Reading a nanobody interface with a LexA family protein

The target is a LexA family protein from Pseudomonadota, possibly just one domain of it. The binding site spans helices and adjoining loops, mixing small hydrophobic side chains with histidines and charged residues.

Target sequence: MTYGLTARQHHCLSSIRDHVERTGVPPSYDELCVALDVASKATVHRLIKALEERGHITRLVHHARSIALVDQAASSVNERVVA

Starting binder, a 126-residue nanobody: QVQLVESGGGSVQAGGSLRLSCAASGNTSSINLFGWFRQAPGKEREGVAALFIPLNKTYYADSVKGRFTVSLDNAKNTVYLQMNSLKPEDTALYYCAARSRGIRGLPYRPEGYNYWGQGTQVTVSA

All structures and effects on binding here come from computation, with no experiment behind them. Numbering runs sequentially along each chain, without an antibody scheme. Target residues are always marked as such, and all others belong to the binder's loops, CDR1 to CDR3. Each mutant is built on and compared with the incumbent, the best design so far, which stays in place unless a replacement is stated.

Q: Is it true that G102T/R109K would leave predicted binding unaffected?

A: No, it would drop. In the starting CDR3, G102 makes a backbone hydrogen bond to target D37, and R109 lies against the like-charged target R22. The mutant has no reliable pose, so its contacts are unknown. Branched threonine may strain a backbone suited to glycine, but the substitutions cannot be separated.

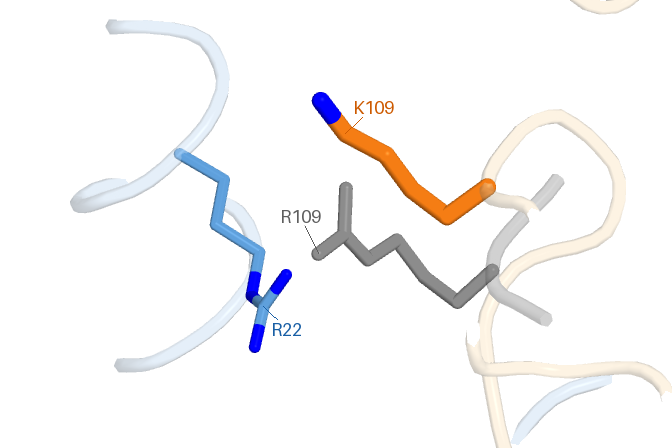
R109K beside target R22, with the old side chain gray, the new one orange and target residues blue. Here and below, any dashes link polar atoms that lie close in one sampled model; a bond that most other predictions lack is treated as absent in the text.

Q: Hypothetically, would Y59P/G102A/P107R/Y108F make predicted binding worse or better?

A: Worse. Y59 in CDR2 hydrogen-bonds to the backbone of target D30 and touches target E31 and V34. In CDR3, P107 meets target V34 and Y108 hydrogen-bonds to target H19. The mutant cannot be placed with confidence. It lacks both tyrosine hydroxyls and changes backbone flexibility at 59, 102 and 107, any of which could matter.

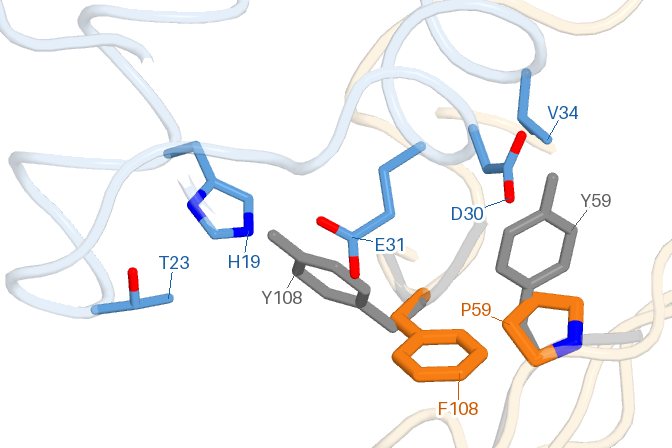
Y59P and Y108F overlaid on the incumbent's pose, with target H19, D30, E31 and V34.

Q: Is F52V/G102T predicted to be harmful or helpful to the complex?

A: Harmful. The CDR2 ring of F52 covers target C33, V34, D37 and V38, a largely hydrophobic patch that valine is probably too short to span. No dependable pose emerges. Every mutant so far replaces G102, however, so F52V alone cannot be blamed.

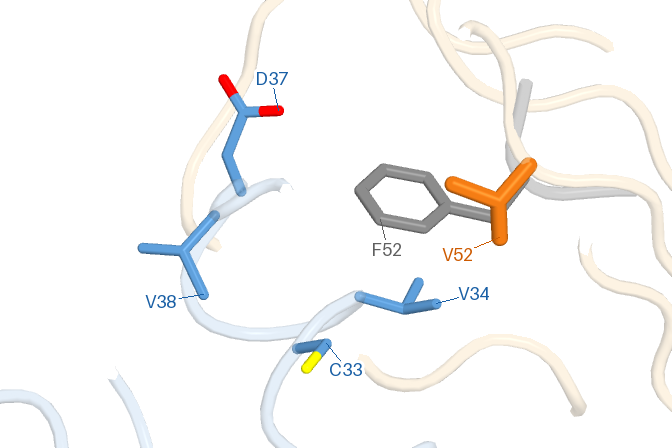
F52V beside target C33, V34, D37 and V38.

Q: Is the binder improved by P54R/K57F/P107L/Y108R?

A: It appears not; predicted binding worsens. In CDR2, P54 rests on target A39 and K57 forms a salt bridge with target D30. The mutant gives up that positive charge, the Y108 ring beside target H19, and two prolines that may stiffen their loops. Its placement is uncertain, as is the cause.

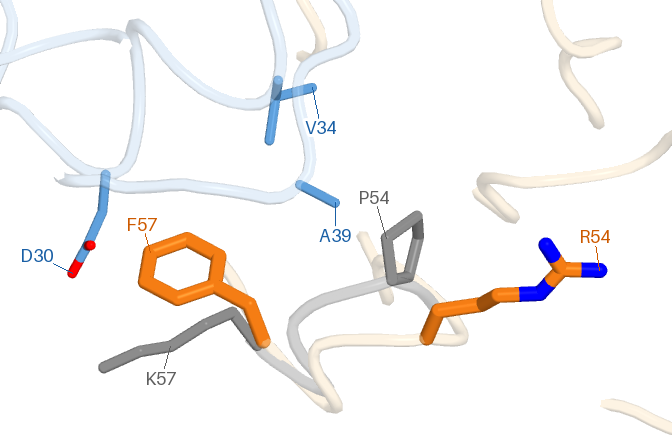
K57F and P54R overlaid on the incumbent's pose, with target D30, V34 and A39.

Q: Is it true that K57S/R104Y would leave predicted binding unaffected?

A: No, it would rise. S57 loses the salt bridge and holds no stable contact. In CDR3, R104 hydrogen-bonds to target H11 and touches target A35 and L36, whereas Y104 lies against target L36 and D37. A ring's packing may outweigh exposed polar bonds, which compete with water, though neither substitution is isolated. K57S/R104Y becomes the incumbent.

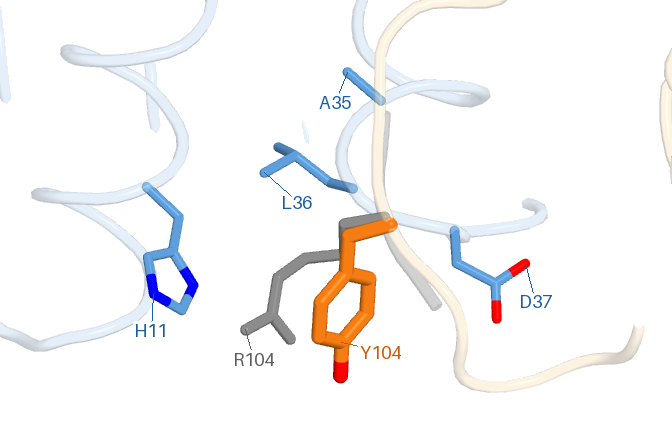
R104Y among target H11, A35, L36 and D37.

Q: Hypothetically, would L33R/Y108L make predicted binding worse or better?

A: Much worse. L33 in CDR1 makes a hydrophobic contact with target V34, an awkward neighbor for arginine's charge. Leucine at 108 cannot supply tyrosine's hydrogen bond to target H19. Either could explain why no credible pose is found.

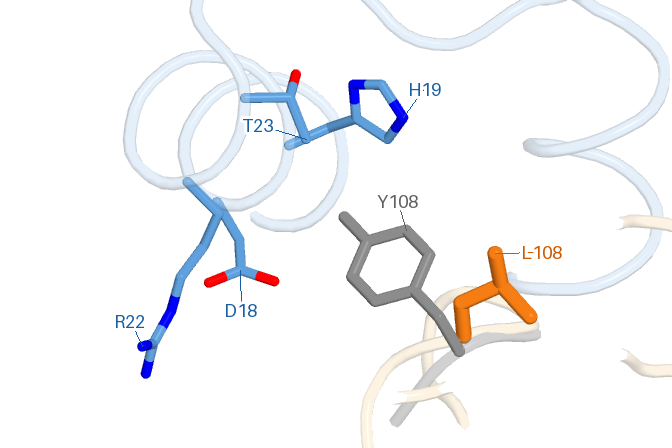
Y108L near target D18, H19, R22 and T23.

Q: Is F52N/R101E/I103R/R109E predicted to be harmful or helpful to the complex?

A: Very harmful. Asparagine replaces the ring over target C33, V34 and V38. In CDR3, R101 and I103 only graze target D37, but glutamate at 101 could repel it. R109E might complement target R22, yet with the pose unresolved, any such benefit is hidden.

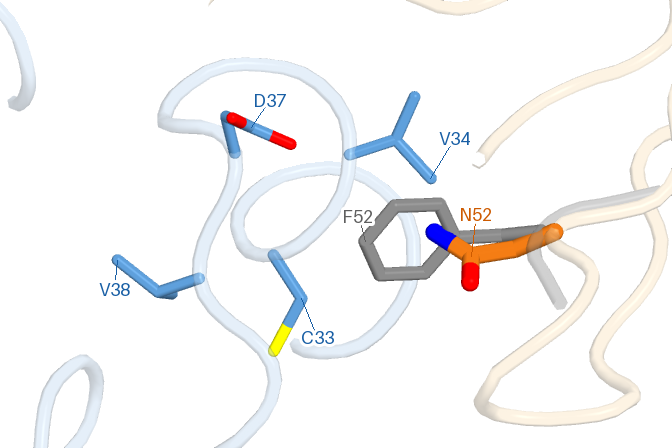
F52N overlaid on the incumbent's pose, with target C33, V34, D37 and V38.

Q: Is the binder improved by L106F?

A: It appears so, by a large predicted margin. L106 in CDR3 touches target D18, H19, E31 and A35. Phenylalanine leaves target D18, keeps the others and reaches target S15, P27 and L32, suggesting that its flat ring fills a pocket that leucine only partly occupies. Elsewhere, E111 gains a salt bridge with target R22, while Y108 stops packing against target H19. The new incumbent carries L106F.

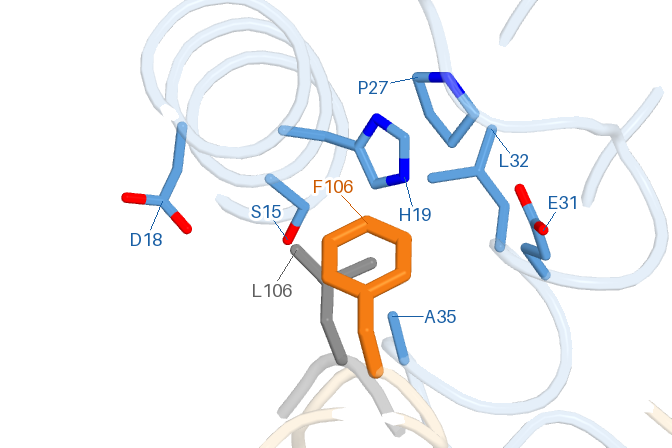
L106F among target S15, H19, P27, E31, L32 and A35.

Q: Is it true that R109K alone would leave predicted binding unaffected?

A: Yes, essentially unaffected. Lysine still sits against the positive target R22 but adds a salt bridge to target D18, and Y108 regains its packing with target H19. Meanwhile E111 loses its salt bridge, and Y59 loses its hydrogen bond to target D30 and its contact with target V34. These seem to cancel, and R109 stays. The result casts suspicion on G102T in the first mutant, although the background differs.

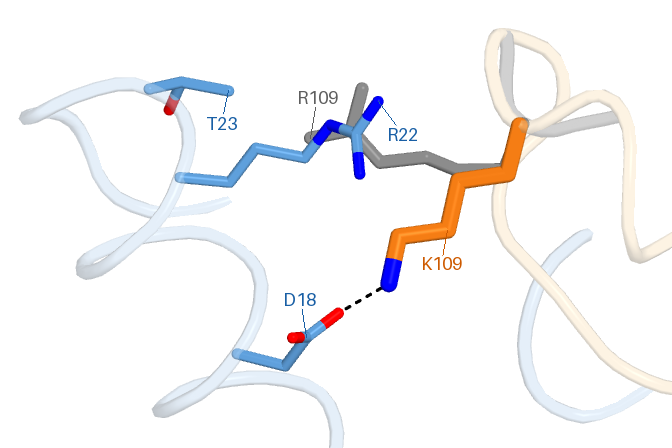
R109K near target D18, R22 and T23.

Q: Hypothetically, would N32W/F52Y/I103N/R109N make predicted binding worse or better?

A: Better. In CDR1, W32 trades asparagine's hydrogen bond to target D37 for packing against target V38 and A39. Y52 keeps the ring's contacts and adds a hydrogen bond to the backbone of target V38. N103, like isoleucine, only brushes target D37, and N109 removes the like charge beside target R22, making no lasting contact.

Elsewhere, R101 gains a salt bridge with target D37, L55 shifts from target A39 to target D30, and Y59 loses its hold on target D30 and E31. Added packing and better charge matching plausibly help, but no single substitution can take the credit. All four pass into the new incumbent.

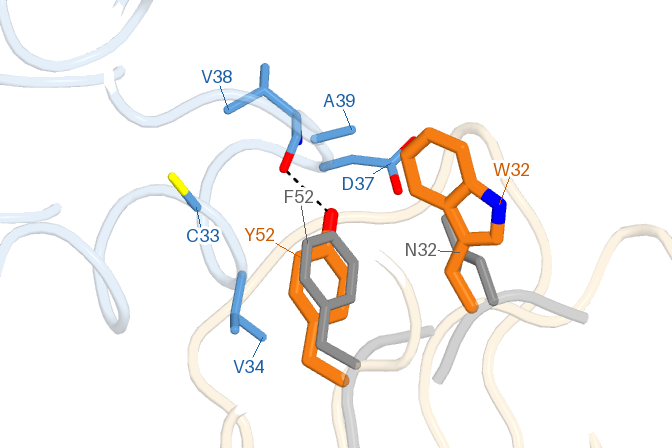
F52Y and N32W beside target C33, V34, D37, V38 and A39.

Q: Is L55Y predicted to be harmful or helpful to the complex?

A: Harmful. L55 in CDR2 touches target D30 and C33. Tyrosine hydrogen-bonds to the backbone of target D30 and meets target C33, A39 and K41, while W32 picks up target D37. These richer contacts do not explain the decline.

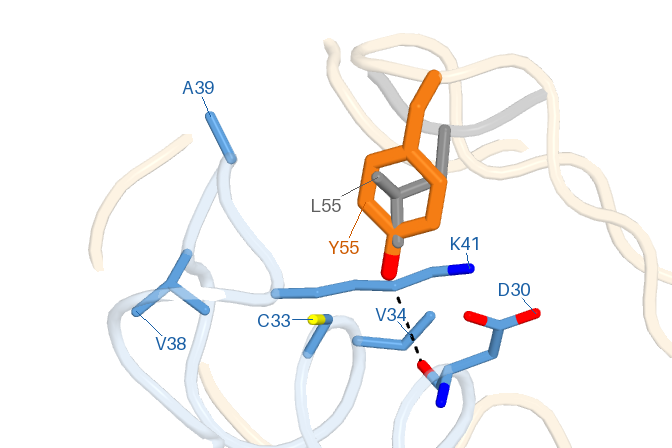
L55Y near target D30, C33, A39 and K41.

Q: Is the binder improved by L33T/R101M?

A: It appears not; predicted binding worsens sharply. Threonine offers target V34 less hydrophobic surface than leucine, and uncharged methionine cannot keep the salt bridge from R101 to target D37. The mutant has no trustworthy pose, and either loss could be responsible.

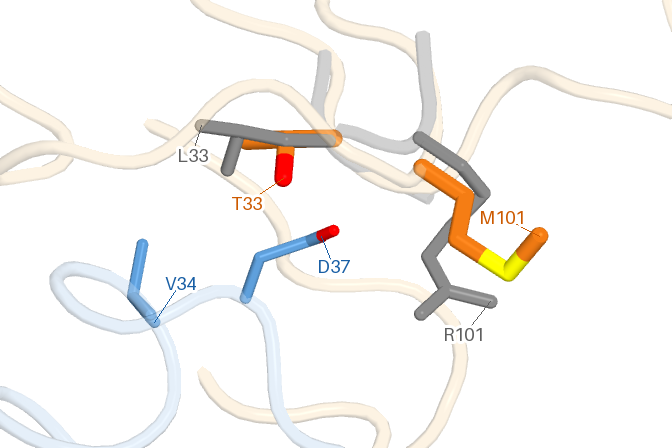
R101M and L33T overlaid on the incumbent's pose, with target V34 and D37.

Q: Is it true that R101H/Y104L/F106L/Y108R would leave predicted binding unaffected?

A: No, it would drop steeply. In the incumbent, Y104 lies against target H11, L36 and D37, F106 fills its pocket, and Y108 spans target H19, R22 and T23. All three rings go, and histidine is a short, mostly neutral stand-in for R101. The pose is unclear, but reversing the favorable L106F probably contributes.

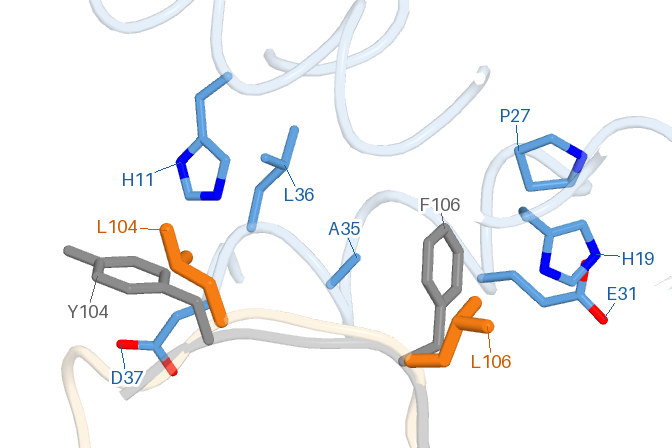
F106L and Y104L overlaid on the incumbent's pose, with target H11, H19, P27, E31, A35, L36 and D37.

Q: Hypothetically, would L33I/Y108R make predicted binding worse or better?

A: Much worse. Isoleucine keeps position 33 hydrophobic but changes its shape against target V34. Arginine replaces the ring bonded to target H19 and could bring a like charge near target R22. No firm pose results. Every Y108 replacement so far accompanies a decline, though always alongside other substitutions.

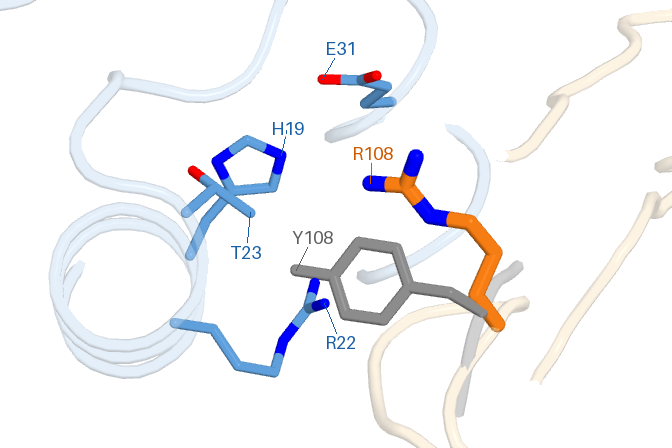
Y108R near target H19, R22, T23 and E31.

Q: Is N103V/F106W predicted to be harmful or helpful to the complex?

A: Very harmful. Position 103 still just skims target D37. Tryptophan retains phenylalanine's contacts and adds a hydrogen bond to target D18, while L55 loses target D30 and Y108 loses target R22. This hardly explains so large a fall. The bigger ring may crowd the pocket, or branched valine may disturb the loop.

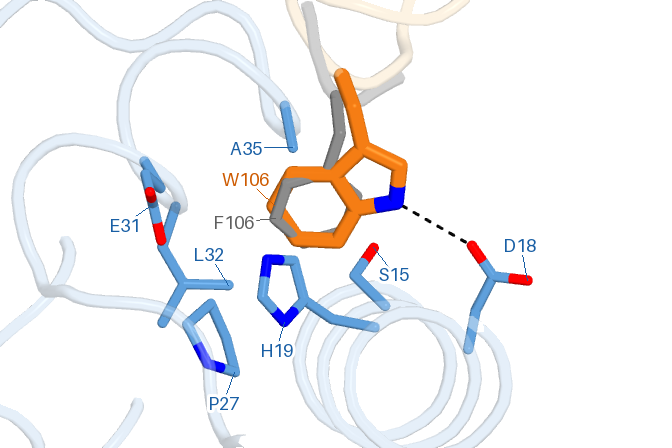
F106W among target S15, D18, H19, P27, E31, L32 and A35.

Q: Is the binder improved by Y52S/R99W?

A: It appears not; predicted binding is far weaker. R99 in CDR3 touches target V34, hydrogen-bonds to its backbone and forms a salt bridge with target D37. Tryptophan lacks that charge, and serine is too small to cover the patch beneath Y52. Both may contribute, and the mutant finds no convincing placement.

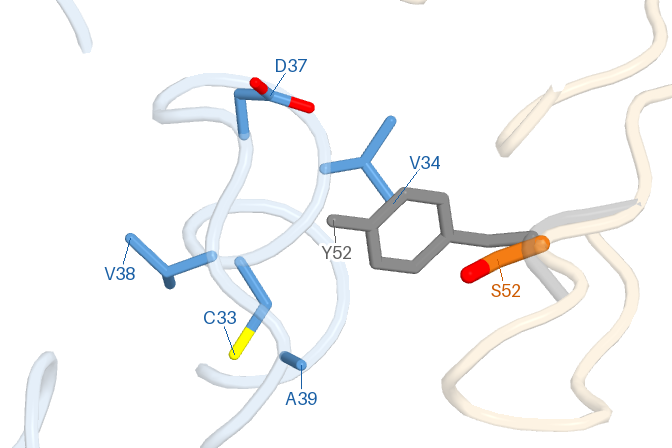
Y52S overlaid on the incumbent's pose, with target C33, V34, D37, V38 and A39.

Q: Is it true that P54A would leave predicted binding unaffected?

A: No, it would drop greatly. P54 touches only target A39, yet without it the pose becomes unreliable. So modest a contact suggests that proline's main job is to hold CDR2 in shape.

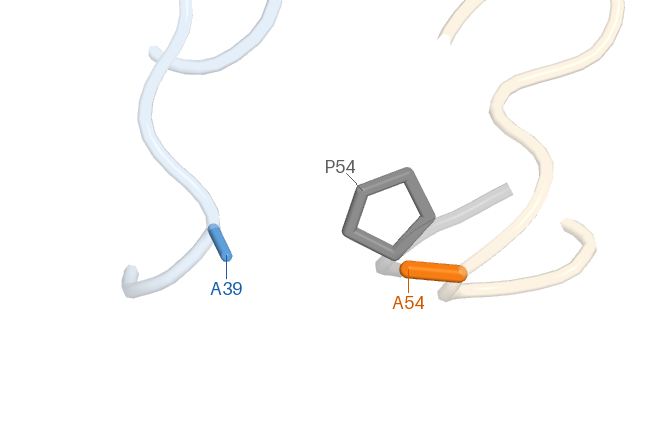
P54A overlaid on the incumbent's pose, with target A39.

Q: Hypothetically, would L33Y make predicted binding worse or better?

A: Much worse. Tyrosine replaces the leucine against target V34, and no well-defined pose remains. The ring may be too bulky. Arginine, threonine and isoleucine also appear here in poor mutants, which suggests a need for leucine's particular shape, although only tyrosine is tested alone.

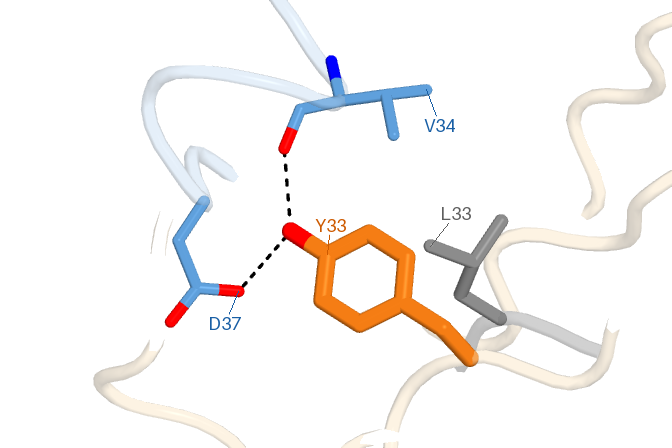
L33Y near target V34 and D37.

Q: Is Y104I predicted to be harmful or helpful to the complex?

A: Harmful. Isoleucine keeps target L36 but loses tyrosine's contacts with target H11 and D37. W32 gains target D37, while L55 loses target D30 and Y108 loses target T23. The position seems to reward a broad ring over hydrophobicity alone.

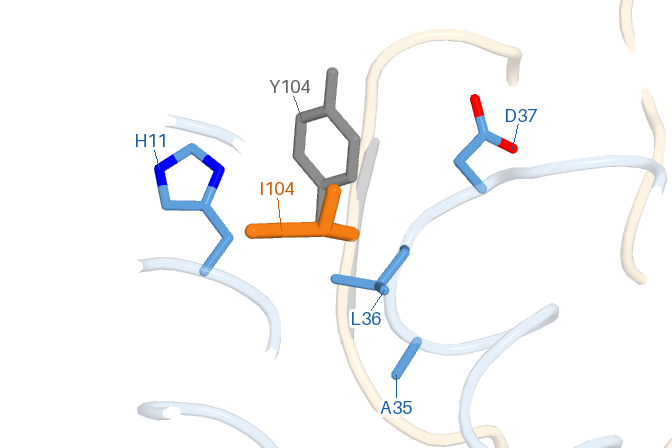
Y104I among target H11, A35, L36 and D37.

The best design overall carries N32W/F52Y/K57S/I103N/R104Y/L106F/R109N. It has a confidently modelled interface and is predicted to bind far better than the start.

Final sequence: QVQLVESGGGSVQAGGSLRLSCAASGNTSSIWLFGWFRQAPGKEREGVAALYIPLNSTYYADSVKGRFTVSLDNAKNTVYLQMNSLKPEDTALYYCAARSRGNYGFPYNPEGYNYWGQGTQVTVSA

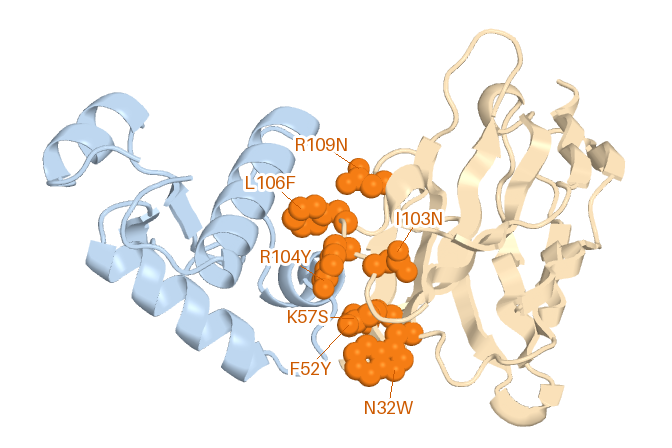
The final complex, with the target pale blue, the binder pale orange and side chains that differ from the start as orange spheres.

The predictions favor well-fitted rings at this site. The clearest case is F106, in the pocket around target H19, P27, L32 and A35, followed by Y104 over target L36. Y52 and W32 near target V38, and Y108 at target H19, have support only from combined substitutions. Around target C33, V34 and A39, the predictions favor keeping L33, P54 and L55.

The best design also meets target D37 with positive charges from R99 and R101 and with the backbone of G102. It retains P107 against target V34 and the backbone hydrogen bond from G105 to target A35. It needs no salt bridge from position 57 and has no charge at 109.

The predictions argue against tyrosine at 33 or 55, alanine at 54 and isoleucine at 104, and less directly against replacing G102 or enlarging F106. They favor fit over sheer bulk, since an extra hydrogen bond or contact can still accompany weaker predicted binding.